# Fitting a nanobody to an Agromyces immunity protein

How do you cover a surface where oily side chains sit among charged ones? Burying hydrophobic groups is generally favorable, but a charge that loses its surrounding water needs a new partner. This site on an immunity protein 35 domain-containing protein from Agromyces poses that problem, mixing aromatic and aliphatic residues with aspartates and arginines.

The structures here are modeled, so every effect on binding is a prediction.

Target, possibly one domain of the protein: MLTLDEARAAFDRYAAREPLLIEGTLYVHRWYEDDSDYLPVWGAREFYVDDDHSYARWDQRVVFIDKRTGEVRLEFMPDHLDKIDAMTPVDERR

Starting nanobody: DVQLVESGGGLVQPGGSLRLSCAASGFISRIAIMGWFRQAPGKEREFIGAINTESGSTYYAVSEKGRFTISRDNSKNTLYLQMNSLRPEDTAVYYCAAQNLEVPNIYSPELYNYWGQGTLVTVSS

A model of the two together, with the target as the first chain:
Amino acid sequence: MLTLDEARAAFDRYAAREPLLIEGTLYVHRWYEDDSDYLPVWGAREFYVDDDHSYARWDQRVVFIDKRTGEVRLEFMPDHLDKIDAMTPVDERR
Amino acid sequence: DVQLVESGGGLVQPGGSLRLSCAASGFISRIAIMGWFRQAPGKEREFIGAINTESGSTYYAVSEKGRFTISRDNSKNTLYLQMNSLRPEDTAVYYCAAQNLEVPNIYSPELYNYWGQGTLVTVSS
Repeated sequence: MLTLDEARAAFDRYAAREPLLIEGTLYVHRWYEDDSDYLPVWGAREFYVDDDHSYARWDQRVVFIDKRTGEVRLEFMPDHLDKIDAMTPVDERR
Repeated sequence: DVQLVESGGGLVQPGGSLRLSCAASGFISRIAIMGWFRQAPGKEREFIGAINTESGSTYYAVSEKGRFTISRDNSKNTLYLQMNSLRPEDTAVYYCAAQNLEVPNIYSPELYNYWGQGTLVTVSS
């Protein structure tokens, strides 16, 4: 099973390879998990930290990271609302 | 589960004001974003504004430029929409909505997991 740090590394490798559709500085605001996957909530640092509305995203994408394999999957968020509702935040300060 | 119940809709004259309420109950500790949408007959749901439930930061559709204010009463778990200078084109069913994630797309109704049943606002002389 991947640790959170291994999932962060997997996301970083994915982001280096794939153009994520953001303006601004790539930033992961929060991590969620269930039994199978990690879910990074990502966007622009300017949106999350600086409260700058002009840096919003307009796509409906999420990324799941398989806890067993480390596979990164780009998904359409509306198809997965029930799964996402059941996920829990990861305490990143522990 | 989360339940959202809007109230405060009704008939108001042009230039008038109205305050809508959205009471949230159930498993509300996971709600990251609460928002207001409206839908006029034959139109798609339109984003009005949203609030981050942790920080209190508010976001508004550009088209609502200063007429509408979103606020939240944490002690009552209630979201408010204050609407001023109402016009006939503001006539719509107004919806409260919520999502668990704080994705930076707060505008798309398809990303909101919980919805109220709506409250009708009619602006007419």

Numbering is sequential along each chain. Each round mutates the baseline, the best nanobody so far, in its CDRs, the loops used for recognition.

## Round 1: Leu111 to Tyr

Leu111 in CDR3 rests against the target's Gln60, Met77 and Pro78. What does tyrosine do here?

Result: The variant underperforms the starting design in silico, with no reliable binding pose. The larger, more polar side chain may fit poorly.

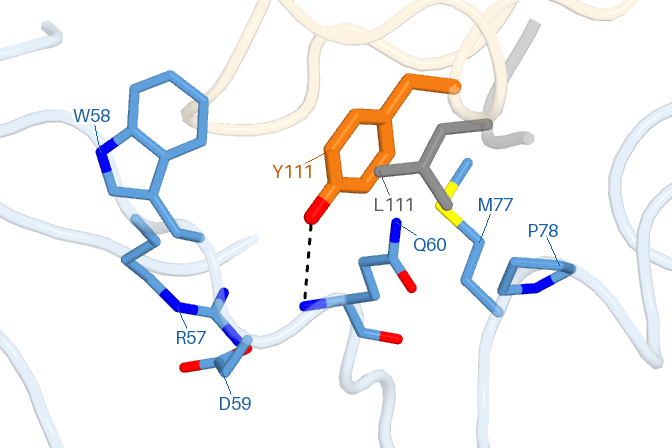
Leu111 to Tyr near target Gln60, Met77 and Pro78, with the old side chain gray, the new one orange and target residues blue. Each close-up shows one of several predicted models, with close polar atoms joined by dashes; a bond that most other predictions lack is treated as absent in the text.

## Round 2: Leu101 to Phe, Tyr107 to Phe, Pro109 to Arg

Leu101 nestles among target Tyr32, Leu39, Val41 and Ile84, Tyr107 meets target Ala56 and Trp58, and Pro109 has no steady partner. How do two phenylalanines and an arginine fare?

Result: Together they underperform. The pose is uncertain, so contacts cannot single out a cause.

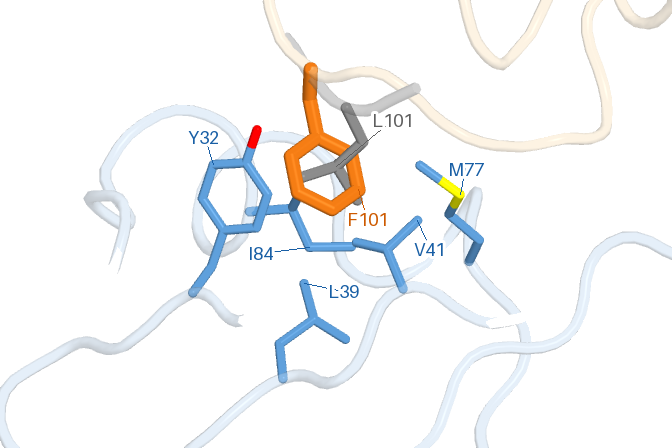
Leu101 to Phe among target Tyr32, Leu39, Val41 and Ile84.

## Round 3: Ser57 to Tyr, Tyr112 to Thr

Ser57 in CDR2 hydrogen-bonds to target Asp51, while Tyr112 grazes target Leu81. What if the first grows and the second shrinks?

Result: This pair underperforms in silico and cannot be placed reliably. Either mutation could be responsible.

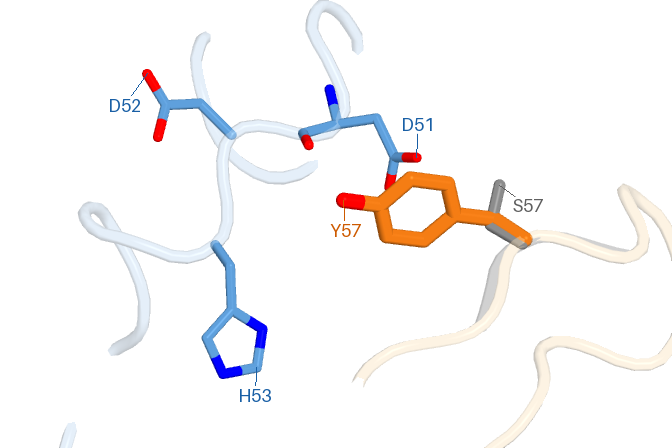
Ser57 to Tyr, overlaid on the baseline pose, near target Asp51, Asp52 and His53.

## Round 4: Tyr107 to Met

Can flexible methionine stand in for the Tyr107 ring against target Ala56 and Trp58?

Result: Methionine underperforms, leaving no dependable pose to explain why.

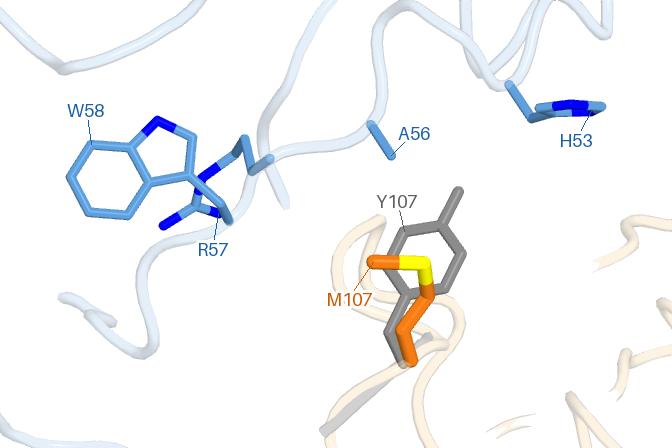
Tyr107 to Met beside target His53, Ala56 and Trp58.

## Round 5: Tyr112 to Trp

Tyr112 only brushes target Leu81. What comes of a larger ring system?

Result: In silico, tryptophan underperforms. Its placement is uncertain, and the faint original contact does not explain the loss.

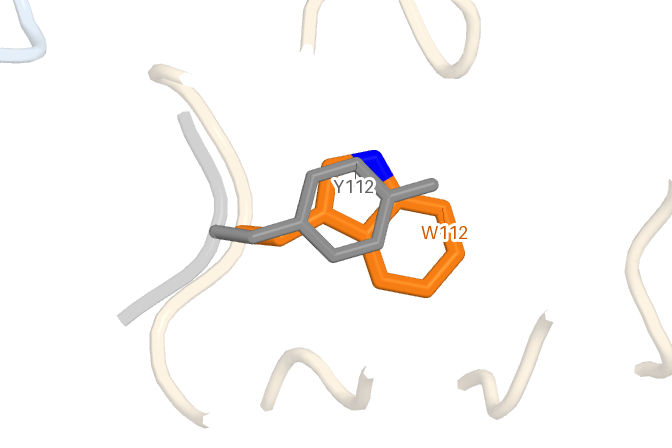
Tyr112 to Trp, with no target residue close enough to draw.

## Round 6: Leu101 to Phe

How does phenylalanine alone fare in place of Leu101, amid target Tyr32, Leu39, Val41 and Ile84?

Result: It underperforms, without a trustworthy pose. This hydrophobic pocket may suit branched leucine better than a broad, flat ring. The starting design remains the baseline.

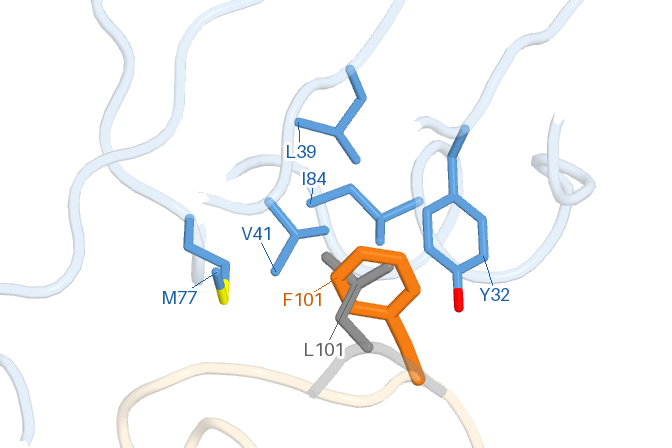
Leu101 to Phe with target Tyr32, Leu39, Val41, Met77 and Ile84.

## Round 7: Glu102 to Pro, Glu110 to Gly

Glu102 lies against target His29 and Tyr48, hydrogen-bonding to the first and, through its backbone, to the second. Glu110 leans on target Pro78. What happens when both acids go?

Result: The pair outperforms by a wide margin in silico and becomes the baseline. Pro102 contacts target His29 and Tyr32 and keeps the backbone bond. Gly110 only skims the surface, and binder Ser108 loses its hydrogen bond to target Gln60.

Proline may stiffen the loop, and shedding negative charge may suit this acidic target, though the effects are not separated here.

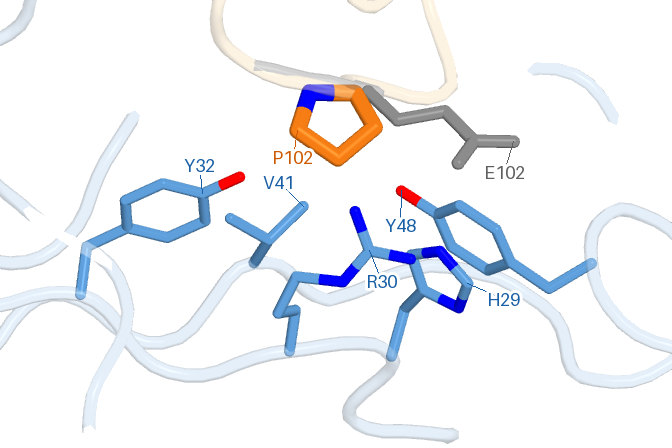
Glu102 to Pro near target His29, Tyr32 and Tyr48.

## Round 8: Asn105 to Gln, Asn113 to Arg

Asn105 touches target Arg57 and Trp58 and hydrogen-bonds to the backbone of Trp58 and Asp59. Asn113 hardly reaches target Leu81 and Asp85. How do longer side chains compare?

Result: They outperform, and both are kept. Gln105 bonds to the target backbone at Asp59 and Arg61, and to the Asp59 side chain. Arg113 lies along target Leu81 and Asp85 and forms a salt bridge with Asp82. Binder Ser108 also regains its bond. The added reach plausibly helps.

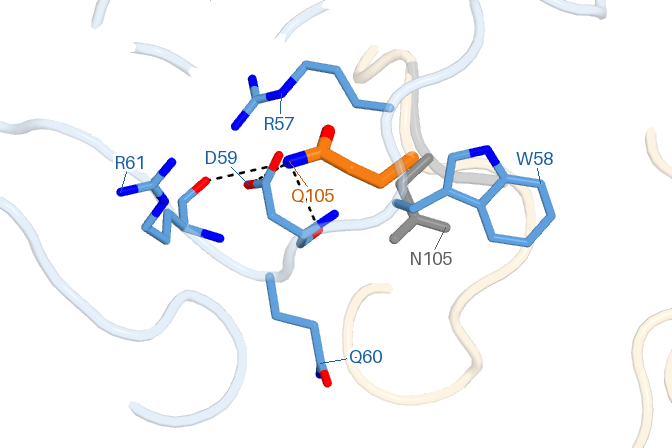
Asn105 to Gln alongside target Arg57 through Arg61.

## Round 9: Pro102 to Gln

Pro102 sits against target His29 and Tyr32, with a backbone bond to Tyr48. Can glutamine fill that role?

Result: Glutamine underperforms heavily in silico. It keeps the His29 contact and backbone bond but loses Tyr32. Binder Leu101 also loses target Val41, and Gln105 its bonds to target Asp59, suggesting that proline organizes the surrounding loop.

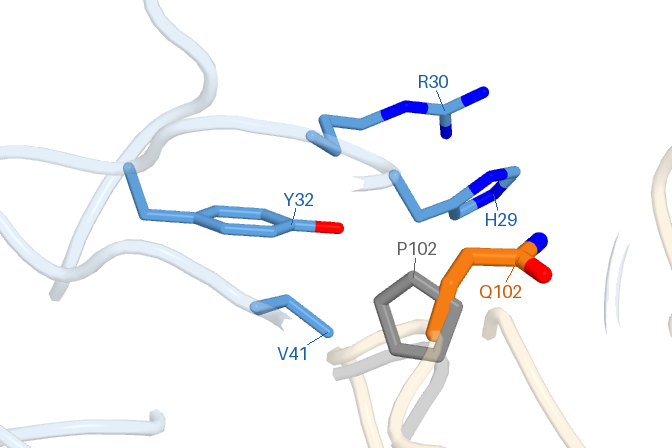
Pro102 to Gln near target His29, Tyr32 and Val41.

## Round 10: Gly110 to Glu, Arg113 to Asn

Gly110 skims target Gln60, Pro78 and Leu81, while Arg113 engages target Leu81, Asp82 and Asp85. What if both revert to their starting residues?

Result: The reversion greatly underperforms and has no reliable pose. Adding an acid while removing the partner for target Asp82 may be electrostatically costly.

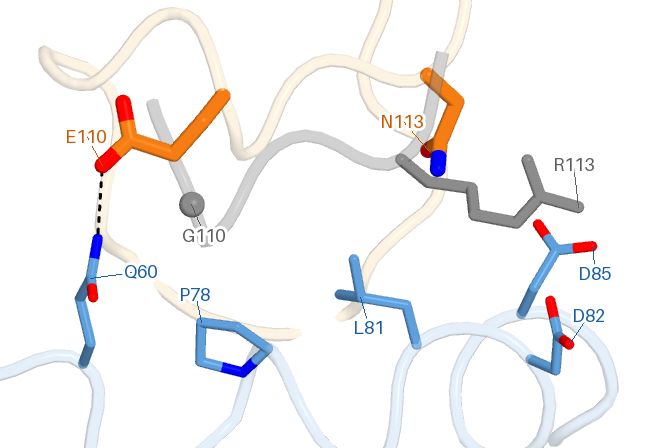
Gly110 to Glu and Arg113 to Asn near target Gln60, Pro78 and Asp82.

## Round 11: Pro102 to Asp, Gln105 to Asn

Pro102 meets target His29, Tyr32 and Tyr48, and Gln105 meets target Arg57, Asp59 and Arg61. How do short polar replacements fare?

Result: They underperform by a large margin. Asp102 gains a salt bridge to target Arg30 and a hydrogen bond to His29, but loses proline's packing. Asn105 bonds to the target backbone without reaching the Asp59 side chain. The new charge pair apparently cannot repay the losses.

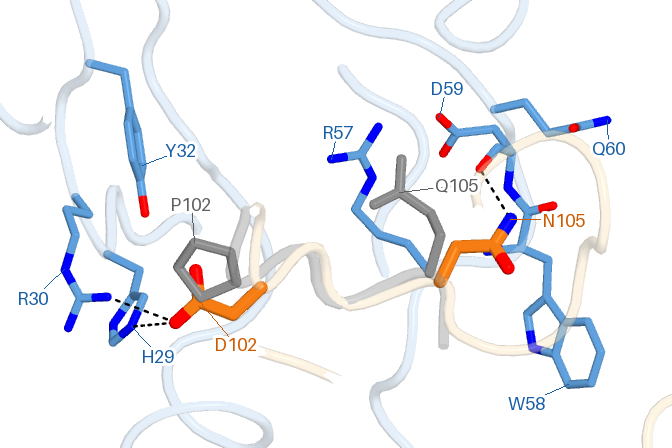
Pro102 to Asp and Gln105 to Asn with target His29, Arg30, Trp58 and Asp59.

## Round 12: Ser108 to Val

Ser108 hydrogen-bonds to target Gln60. What does a small nonpolar side chain do instead?

Result: Valine outperforms in silico and joins the baseline. It settles against target Trp58 and Gln60, while binder Gln105 gains contact with Trp58 and loses its bond to target Arg61. Covering hydrophobic surface is probably worth more here than serine's hydrogen bond.

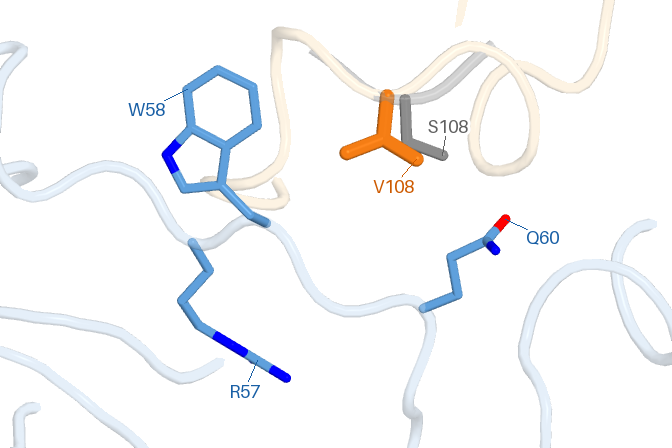
Ser108 to Val beside target Arg57, Trp58 and Gln60.

## Round 13: Tyr59 to Asn, Asn100 to Lys

Tyr59 in CDR2 contacts target Phe47 and His53 and hydrogen-bonds to Asp51. Asn100 bonds to target Asp85. What follows from removing a ring and adding a positive charge?

Result: The combination underperforms. Asn59 retains only target His53. Lys100 lies against target Asp85 and bonds to the backbone there and at Met87, without a salt bridge, while binder Arg30 loses its own bond to Met87. Either change could account for the drop.

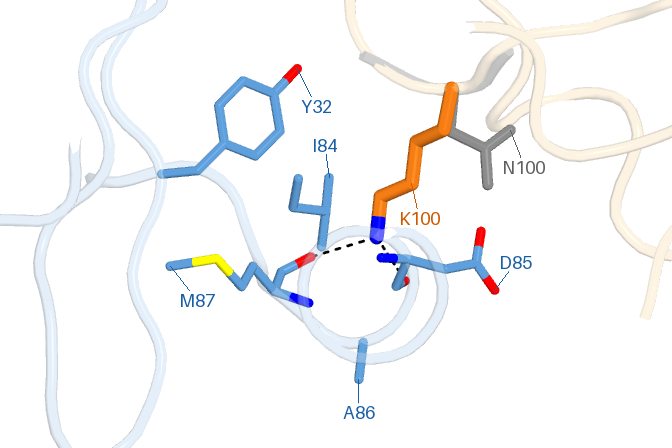
Asn100 to Lys near target Ile84, Asp85 and Met87.

## Round 14: Gln99 to Arg, Val108 to Ser, Leu111 to Asp

Gln99 grazes target Met77 and Leu81, Val108 covers target Trp58 and Gln60, and Leu111 meets target Gln60 and Met77. How does a more polar set perform?

Result: It underperforms severely in silico, with no dependable pose. Giving up valine probably contributes, given round 12, and a charge beside target Met77 may add to the cost.

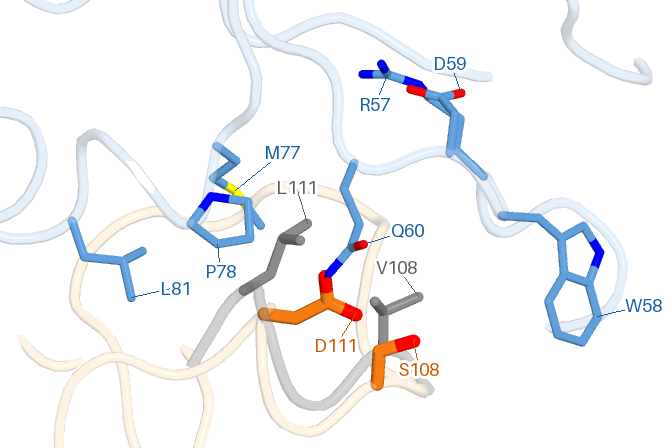
Leu111 to Asp and Val108 to Ser near target Trp58, Gln60 and Met77.

## Round 15: Arg113 to Asn

Arg113 spans target Leu81 and Asp85 and pairs with Asp82. What does reverting it alone do?

Result: Asparagine underperforms. The salt bridge disappears, only glancing contacts remain, and binder Tyr114 loses packing against target Asp85. Reaching this target helix appears to matter.

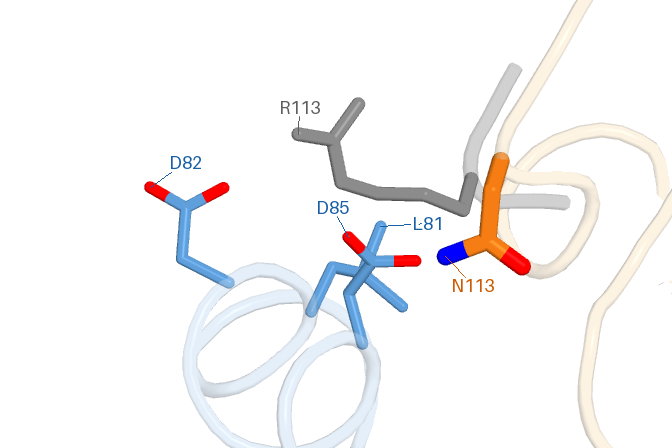
Arg113 to Asn facing target Leu81, Asp82 and Asp85.

## Round 16: Tyr107 to Gly, Pro109 to Ala, Arg113 to Tyr

Tyr107 rests on target Ala56 and Trp58, Pro109 lacks a steady contact, and Arg113 holds target Leu81, Asp82 and Asp85. What if the first two shrink and the third turns aromatic?

Result: The trio outperforms in silico and is carried forward. Tyr113 lies across all three helix residues and hydrogen-bonds to Asp82, so a salt bridge seems optional. Gly107 just brushes target Trp58, and Ala109 has no steady partner. Broader helix coverage or a freer loop could be helping, but no mutation can take sole credit.

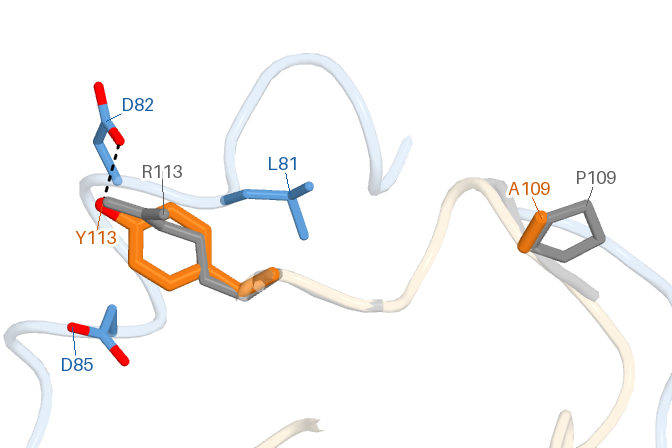
Arg113 to Tyr and Pro109 to Ala, with target Leu81, Asp82 and Asp85.

## Round 17: Gln99 to Ile

Gln99 lightly touches target Met77 and Leu81. Does a hydrophobic replacement matter?

Result: The variant ties in silico, so the baseline stays. Ile99 only grazes Met77, probably too little contact to matter.

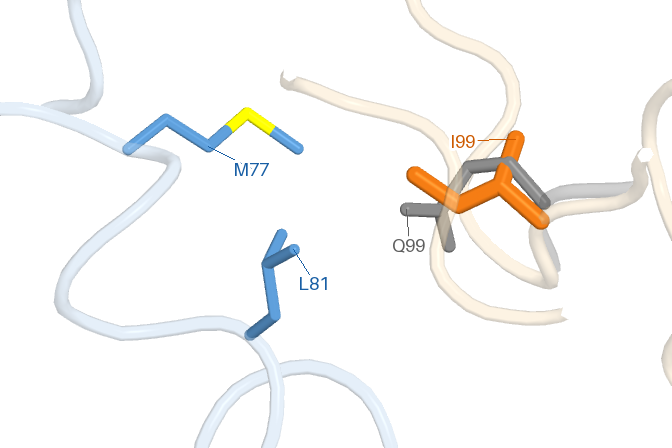
Gln99 to Ile near target Met77 and Leu81.

## What this target wants from a binder

The best design comes from round 16 and far outperforms the start in silico, with a confidently predicted interface. It carries Glu102 to Pro, Asn105 to Gln, Tyr107 to Gly, Ser108 to Val, Pro109 to Ala, Glu110 to Gly and Asn113 to Tyr.

Final nanobody: DVQLVESGGGLVQPGGSLRLSCAASGFISRIAIMGWFRQAPGKEREFIGAINTESGSTYYAVSEKGRFTISRDNSKNTLYLQMNSLRPEDTAVYYCAAQNLPVPQIGVAGLYYYWGQGTLVTVSS

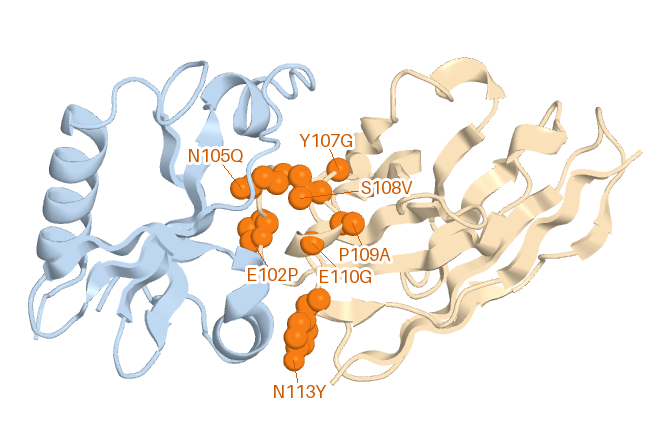
The final complex, with the target pale blue, the nanobody pale orange and mutated side chains as orange spheres.

The predictions favor an interface led by CDR3, with compact nonpolar side chains at its center: Leu101 in the target's hydrophobic pocket, Pro102 against target His29 and Tyr32, Val108 on target Trp58, and Leu111 beside target Met77. Binder Val103 and Pro104 add packing but were never varied.

Around that center, the models favor hydrogen-bonding groups with enough reach, such as Gln105 for target Asp59 and Tyr113 for target Asp82. Binder Asn100 and Tyr114 bond to target Asp85, while CDR2 supplies Ser57 for target Asp51 and the Tyr59 ring for target Phe47 and His53.

On the binder, the predictions argue against phenylalanine at 101, tyrosine at 111, tryptophan at 112, methionine at 107, polar replacements for Pro102 and short asparagine at 113. Acids at 102, 110 and 111 also look unfavorable, although each was changed only alongside other mutations.